Researcher: The target is a 4,5-dioxygenase from Alphaproteobacteria.

Target sequence: MNKATPDFTSYHAHIYFENQTKKVAESLRRRINQEFDVKIGKWHYKPIGPHPNNMYQVTFDASIFSDFILWLSTNRNNLNILIHPQSANNLKDHTDSAIWLGESLKLKLDSFTKQA

Starting minibinder: MKKIITAEEMIAILERNGRKFLAKQVRKLPKETPLLVEIERDEDGEYMAYAKTEDGDLYFESSLPSLILELQ

A model of the two together, with the target as the first chain:
């Protein structure tokens, strides 16, 4: 049985926070860094790209998807988190393939939906 | 502590310390890319290593003790 499907090997998690929840985001970042083999990017204290709020990005391998998502769902301490695969289709990654922990945010998708 | 190592040197250190995924991320950089490594202790007495590119942007950070010992 041969069925060609996308093979998601890498994911992003975006940890969103507000000025008043920055300390919560800092605590979560430290715990992620201690518990998982991931790449944590720099702090963004203003909207960037599709992201409508402050955030930092965590890049992680599909092999830890189950453990990491389970851990995030129970340790996010009310922060909203977007999880998406890295594929050739950025729009689909941020819509159809997106997973939200907590409340979803309205992403700025204009650059992904550039239509003729 | 501050020092500069190449991406190739960092990859080897990360792999020796069980950070294979993080090493894969560093492989995206040319092998001779200089990384500024800074090690700081936080208010709880725990160490953190930061790896920054030449323009000062953070590329990754780690609190893994074995990695920090080898970077020192």
């Amino acid at each position: 049985m041969n069925k060609a499907t996308p093979d998601f090997t890498s994911y992003h998690a975006h940890i969103y926070f507000e000025n008043q929840t920055k300390k919560v985001a800092e605590s979560l970042r430290r715990r992620i860094n201690q518990e998982f083999d991931v790449k944590i990017g720099k702090w963004h204290y203003k909207p960037i790209g599709p992201h409508p709020n402050n955030m930092y990005q965590v890049t992680f391998d599909a092999s830890i998807f189950s453990d990491f998502i389970l851990w995030l769902s129970t340790n996010r301490n009310n922060l909203n988190i977007l999880i998406h695969p890295q594929s050739a289709n950025n729009l689909k990654d941020h819509t159809d393939s997106a997973i939200w922990l907590g409340e979803s945010l309205k992403l700025k998708l204009d650059s992904f939906t550039k239509q003729a | 502590m501050k020092k500069i190592i190449t991406a190739e040197e960092m990859i080897a250190i990360l792999e020796r310390n069980g950070r294979k995924f993080l090493a894969k991320q560093v492989r995206k950089l040319p092998k001779e890319t200089p990384l500024l490594v800074e090690i700081e202790r936080d208010e709880d007495g725990e160490y953190m290593a930061y790896a920054k590119t030449e323009d000062g942007d953070l590329y990754f950070e780690s609190s893994l003790p074995s990695l920090i010992l080898e970077l020192q």

Modeller: Every structure and binding effect here is a computer prediction, not a measurement.

Researcher: With the starting binder as the template, what does F21L + E61N do?

Modeller: Computed binding goes down sharply, leaving no reliable pose. The ring of F21, in the binder's second helix, lies against target D37, V38, T59, F60 and D61, while E61, on the fourth strand, forms a salt bridge with target R29. Leucine covers less surface and asparagine lacks the charge, so either could matter.

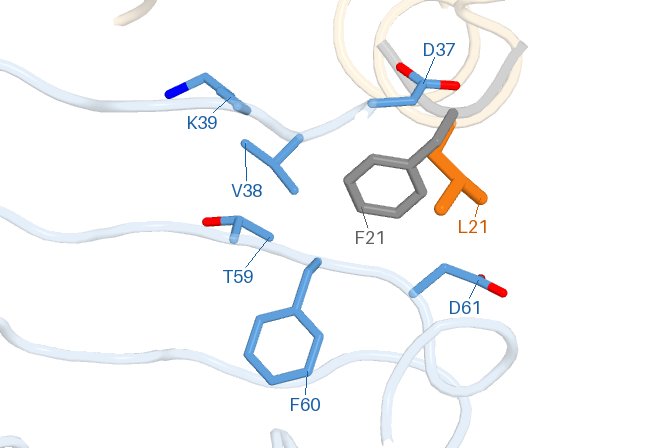
F21L laid onto the template's pose near target D37, V38 and F60, with the old side chain gray, the new one orange and target residues blue. Dashes in these pictures mark polar contacts in a single prediction; a bond that most other predictions lack is treated as absent in the text.

Researcher: What about F21H + L58H + Y59D?

Modeller: Computed binding goes far down, and the binder's placement is uncertain. Histidine keeps a ring at 21, but a smaller, more polar one. Binder L58 and Y59, which rested against target K42 and K39 respectively, also give up hydrophobic surface.

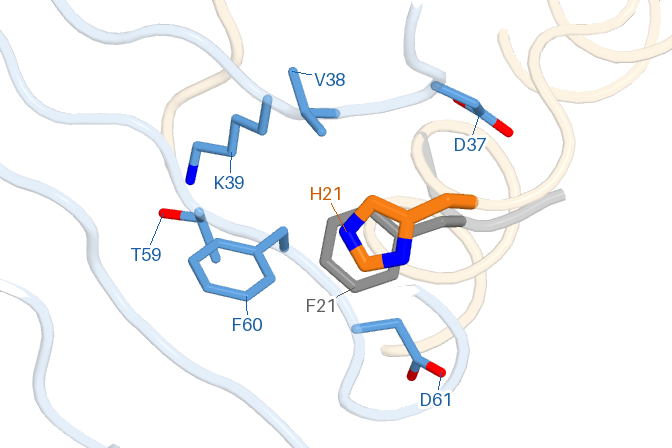
F21H beside target D37, V38, T59 and F60.

Researcher: And R19P + K24R?

Modeller: Again computed binding goes down steeply, with no dependable pose. Binder K24 only grazed target D61, whereas R19 lay against target D37. Proline might distort the loop leading into binder residues 20 to 22, whose backbone hydrogen-bonds to D37.

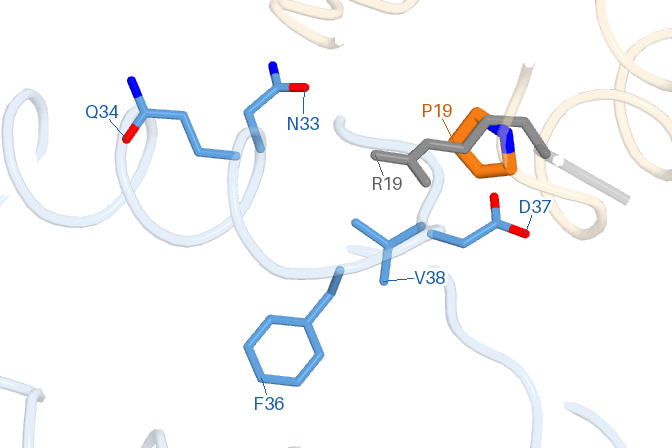
R19P laid onto the template's pose near target N33, Q34 and D37.

Researcher: How does R19V + F21I + L22Y fare?

Modeller: Computed binding goes a long way down, and no pose is trustworthy. All three positions touched target D37. Branched isoleucine may fit poorly where the flat ring sat, and tyrosine may crowd target K39, which L22 contacted.

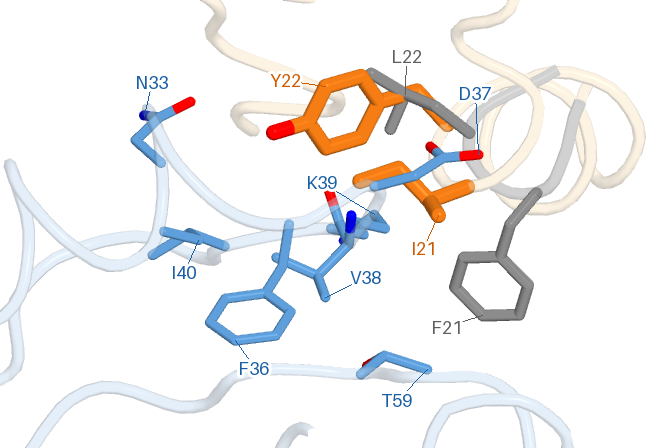
F21I + L22Y laid onto the template's pose around target D37, V38 and K39.

Researcher: What happens with R19N + D57W + L58V?

Modeller: It sends computed binding sharply down, without a credible pose. Tryptophan cannot make binder D57's salt bridge to target K42, and the side chains that met target D37 and K42 from positions 19 and 58 are shortened.

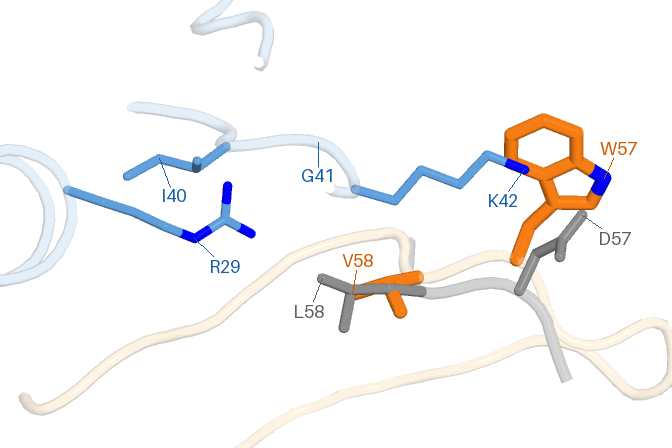
D57W + L58V laid onto the template's pose near target G41 and K42.

Researcher: What about K52E + S63Y?

Modeller: Computed binding goes up, and this design becomes the template. K52, on the binder's third strand, had no lasting contact; glutamate reverses its charge and pairs with target K42, which releases binder D57 and L58. Loop residue S63 only brushed the target, but Y63 lies along helix residues R30, N33 and Q34, with backbone hydrogen bonds to the last two. Binder R19 also gains hydrogen bonds to the N33 and Q34 backbone. Either substitution could be responsible.

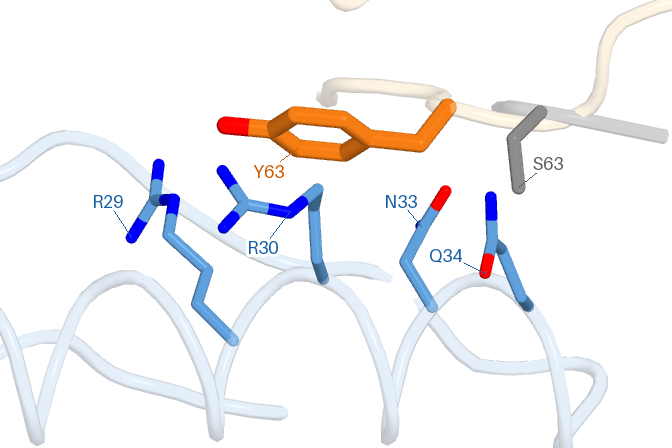
S63Y beside target R29, R30, N33 and Q34.

Researcher: On that template, what does R19F + Q25Y + L58N do?

Modeller: Computed binding goes down heavily. Y25 adds a hydrogen bond to target K39, while N58 loses a faint contact there. F19 still touches target D37 but cannot donate arginine's hydrogen bonds to the N33 and Q34 backbone. That may loosen the hold on the target helix, where binder E61 and Y63 also lose contacts.

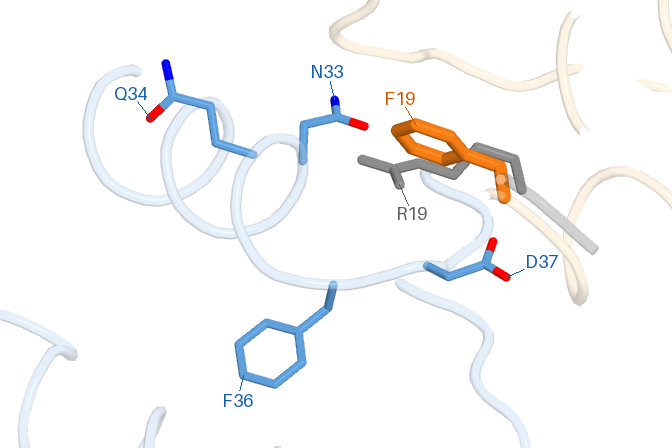
R19F beside target N33, Q34, F36 and D37.

Researcher: And F21K + L22S + L58I?

Modeller: Computed binding goes far down, with the pose unresolved. A flexible, charged lysine replaces the broad ring, and serine offers little of the surface L22 presented to target K39. Binder L58 was only marginally involved.

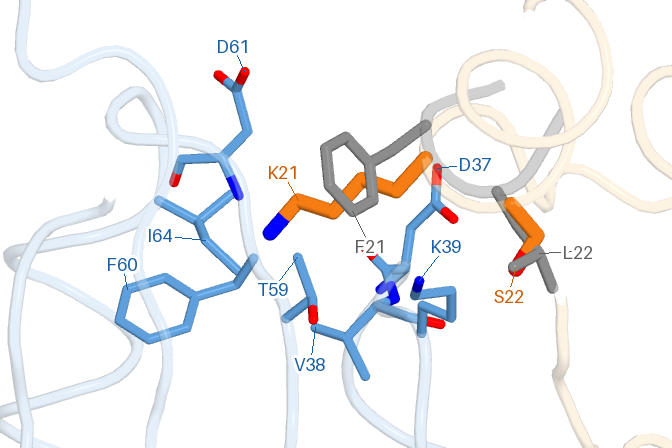
F21K + L22S laid onto the template's pose near target D37, K39 and F60.

Researcher: How about F21N + E46N + Y59F?

Modeller: Here computed binding goes down. N21 keeps its backbone hydrogen bond to target D37 but no longer reaches V38, T59 or F60. N46 largely withdraws from target R30, while F59 preserves the tyrosine's contacts with target G41 and K42. The reduced coverage at 21 and 46 is a plausible cause.

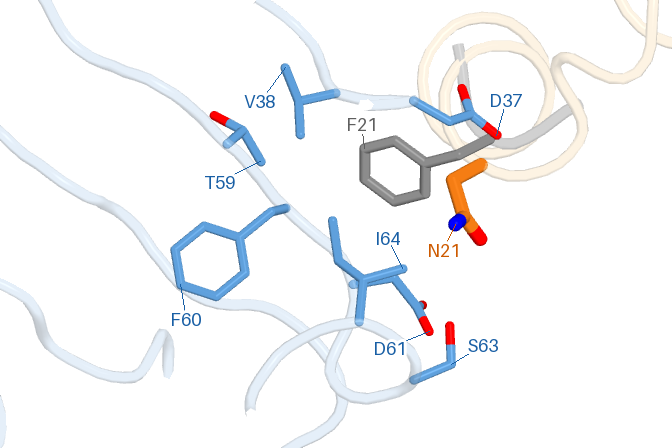
F21N near target D37, V38, T59, F60 and D61.

Researcher: What comes of E46Y + S62I?

Modeller: Computed binding goes up, making this the new template. Like the glutamate, Y46 on the third strand rests against target R30, and I62 only skims target N33, as serine did. The contacts don't explain the gain, though aromatic rings can pair well with arginine and isoleucine generally suits strands.

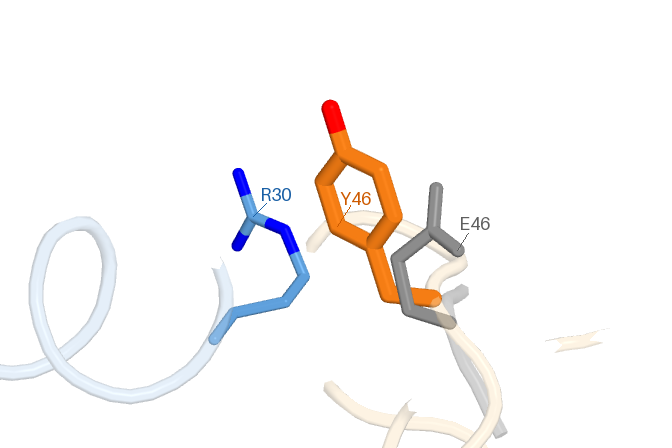
E46Y beside target R30.

Researcher: Then Y46W + Y59M?

Modeller: That takes computed binding steeply down. W46 touches target Q34 as well as R30, but M59 loses the ring's contact with target G41. Binder R19 switches from the N33 and Q34 backbone to target D37 and V38, and binder D44 loses its salt bridge to target K23. The interface appears to shift unfavorably despite its new contacts.

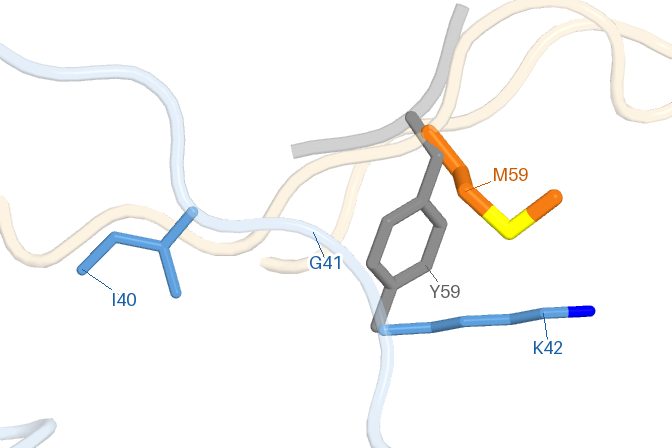
Y59M near target I40, G41 and K42.

Researcher: What does L22I + I62N do?

Modeller: Computed binding goes down by a wide margin, although both positions keep their contacts. Elsewhere, binder Q25 leaves target K39 and Y63 loses its backbone hydrogen bond to target Q34. Isoleucine suits helices less than leucine, and asparagine suits strands less than isoleucine, so the binder's own structure may suffer.

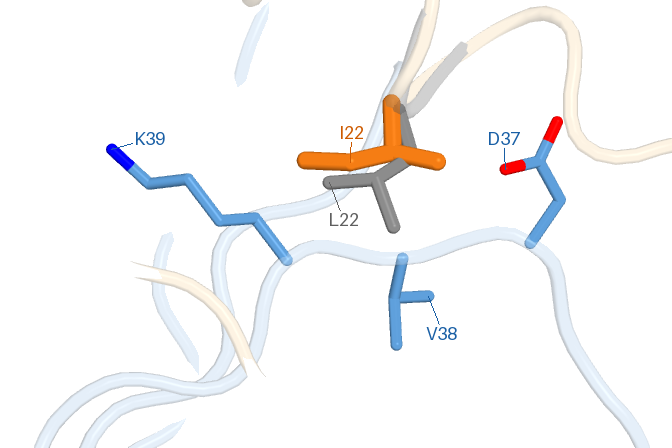
L22I beside target D37, V38 and K39.

Researcher: And F21L + E61L + L64I?

Modeller: Computed binding goes down. L21 falls short of target V38, T59 and F60. L61 keeps a backbone hydrogen bond with target I40 and lies against R29, N33 and I40, but gives up the R29 salt bridge. I64 loses its light touch on the target helix. The added hydrophobic contact apparently cannot offset these losses.

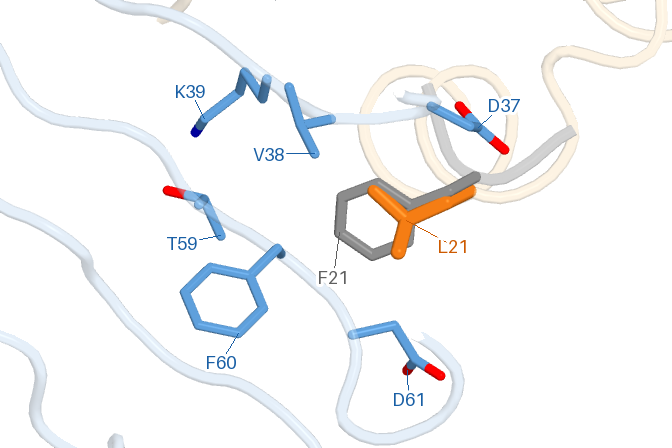
F21L near target D37, V38, T59, F60 and D61.

Researcher: How does L58K + P65Y fare?

Modeller: Computed binding goes down sharply. L58 grazed target K39 and P65 grazed target Q34; neither replacement holds a contact. Binder R19 and Y63 both lose hydrogen bonds to Q34. Lysine may be repelled by the target's nearby lysines, and removing proline may alter the start of the binder's third helix.

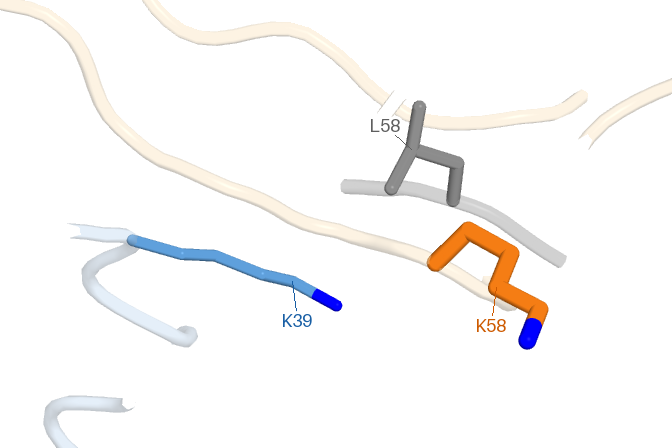
L58K near target K39.

Researcher: What about K24R + Y63A + L64V?

Modeller: Computed binding goes up, and this becomes the template. Where K24 had no stable contact, R24 forms a salt bridge with target D61. A63 gives up the tyrosine's contacts with target R29 and R30 but keeps the backbone hydrogen bonds to N33 and Q34, and V64 sits more fully against Q34. The ring at 63 thus seems dispensable here, though no single substitution can be credited. K24R also appeared alongside R19P, which makes proline the likelier cause of that earlier drop.

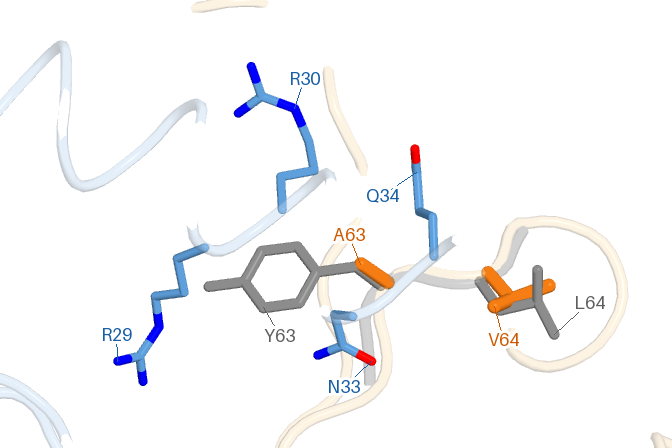
Y63A + L64V beside target R29, R30, N33 and Q34.

Researcher: And E52D + F60P?

Modeller: Computed binding goes far down. The shorter D52 loses the salt bridge to target K42, and P60 loses the phenylalanine's contact with target K39. Proline also lacks an amide hydrogen and may disrupt the binder's fourth strand.

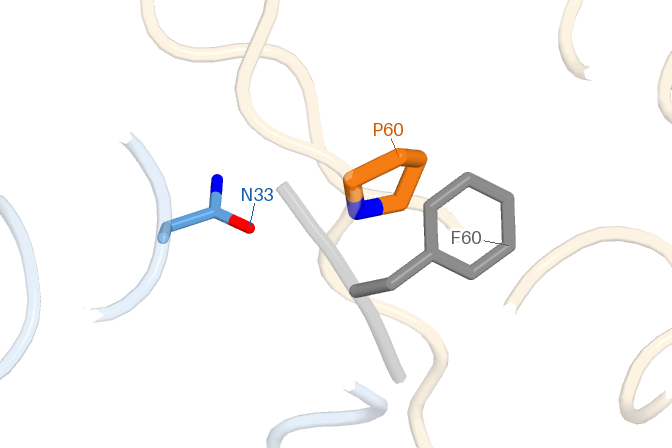
F60P with target N33, the old binder laid onto the new pose.

Researcher: Which design is best overall?

Modeller: The template carrying K24R + E46Y + K52E + S62I + S63A + L64V relative to the start. Its computed binding is far higher, and its interface is predicted with confidence.

Final sequence: MKKIITAEEMIAILERNGRKFLARQVRKLPKETPLLVEIERDEDGYYMAYAETEDGDLYFEIAVPSLILELQ

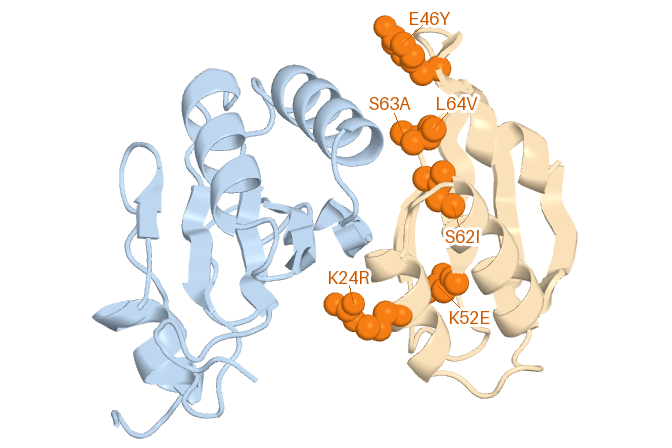
The whole final complex, with the target pale blue, the binder pale orange and side chains that differ from the start as orange spheres.

Researcher: What does this target want from a binder?

Modeller: The predictions favor a broad aromatic side chain at binder position 21, covering target D37, V38 and T59 to D61. Every design replacing F21 has lower computed binding, though always with other substitutions present. Around it, they favor backbone hydrogen bonds from binder residues 20 to 22 to target D37, leucine at 22 against K39, and arginine at 19 reaching the backbone at the end of the target helix.

They also favor complementary charges: binder E52 with target K42, E61 with R29, R24 with D61, and the acidic stretch at 42 to 44 with R30 and K23. Rings at binder positions 46, 59 and 60 lie against target R30, G41 and K39 respectively, while small alanine and valine suffice at 63 and 64 beside N33 and Q34.

The predictions argue against proline at 19 or 60, shortening or neutralizing the glutamates at 52 and 61, lysine at 58, and changes that loosen the hydrogen bonds to target N33 and Q34. Each caution is an inference from substitutions made in combination.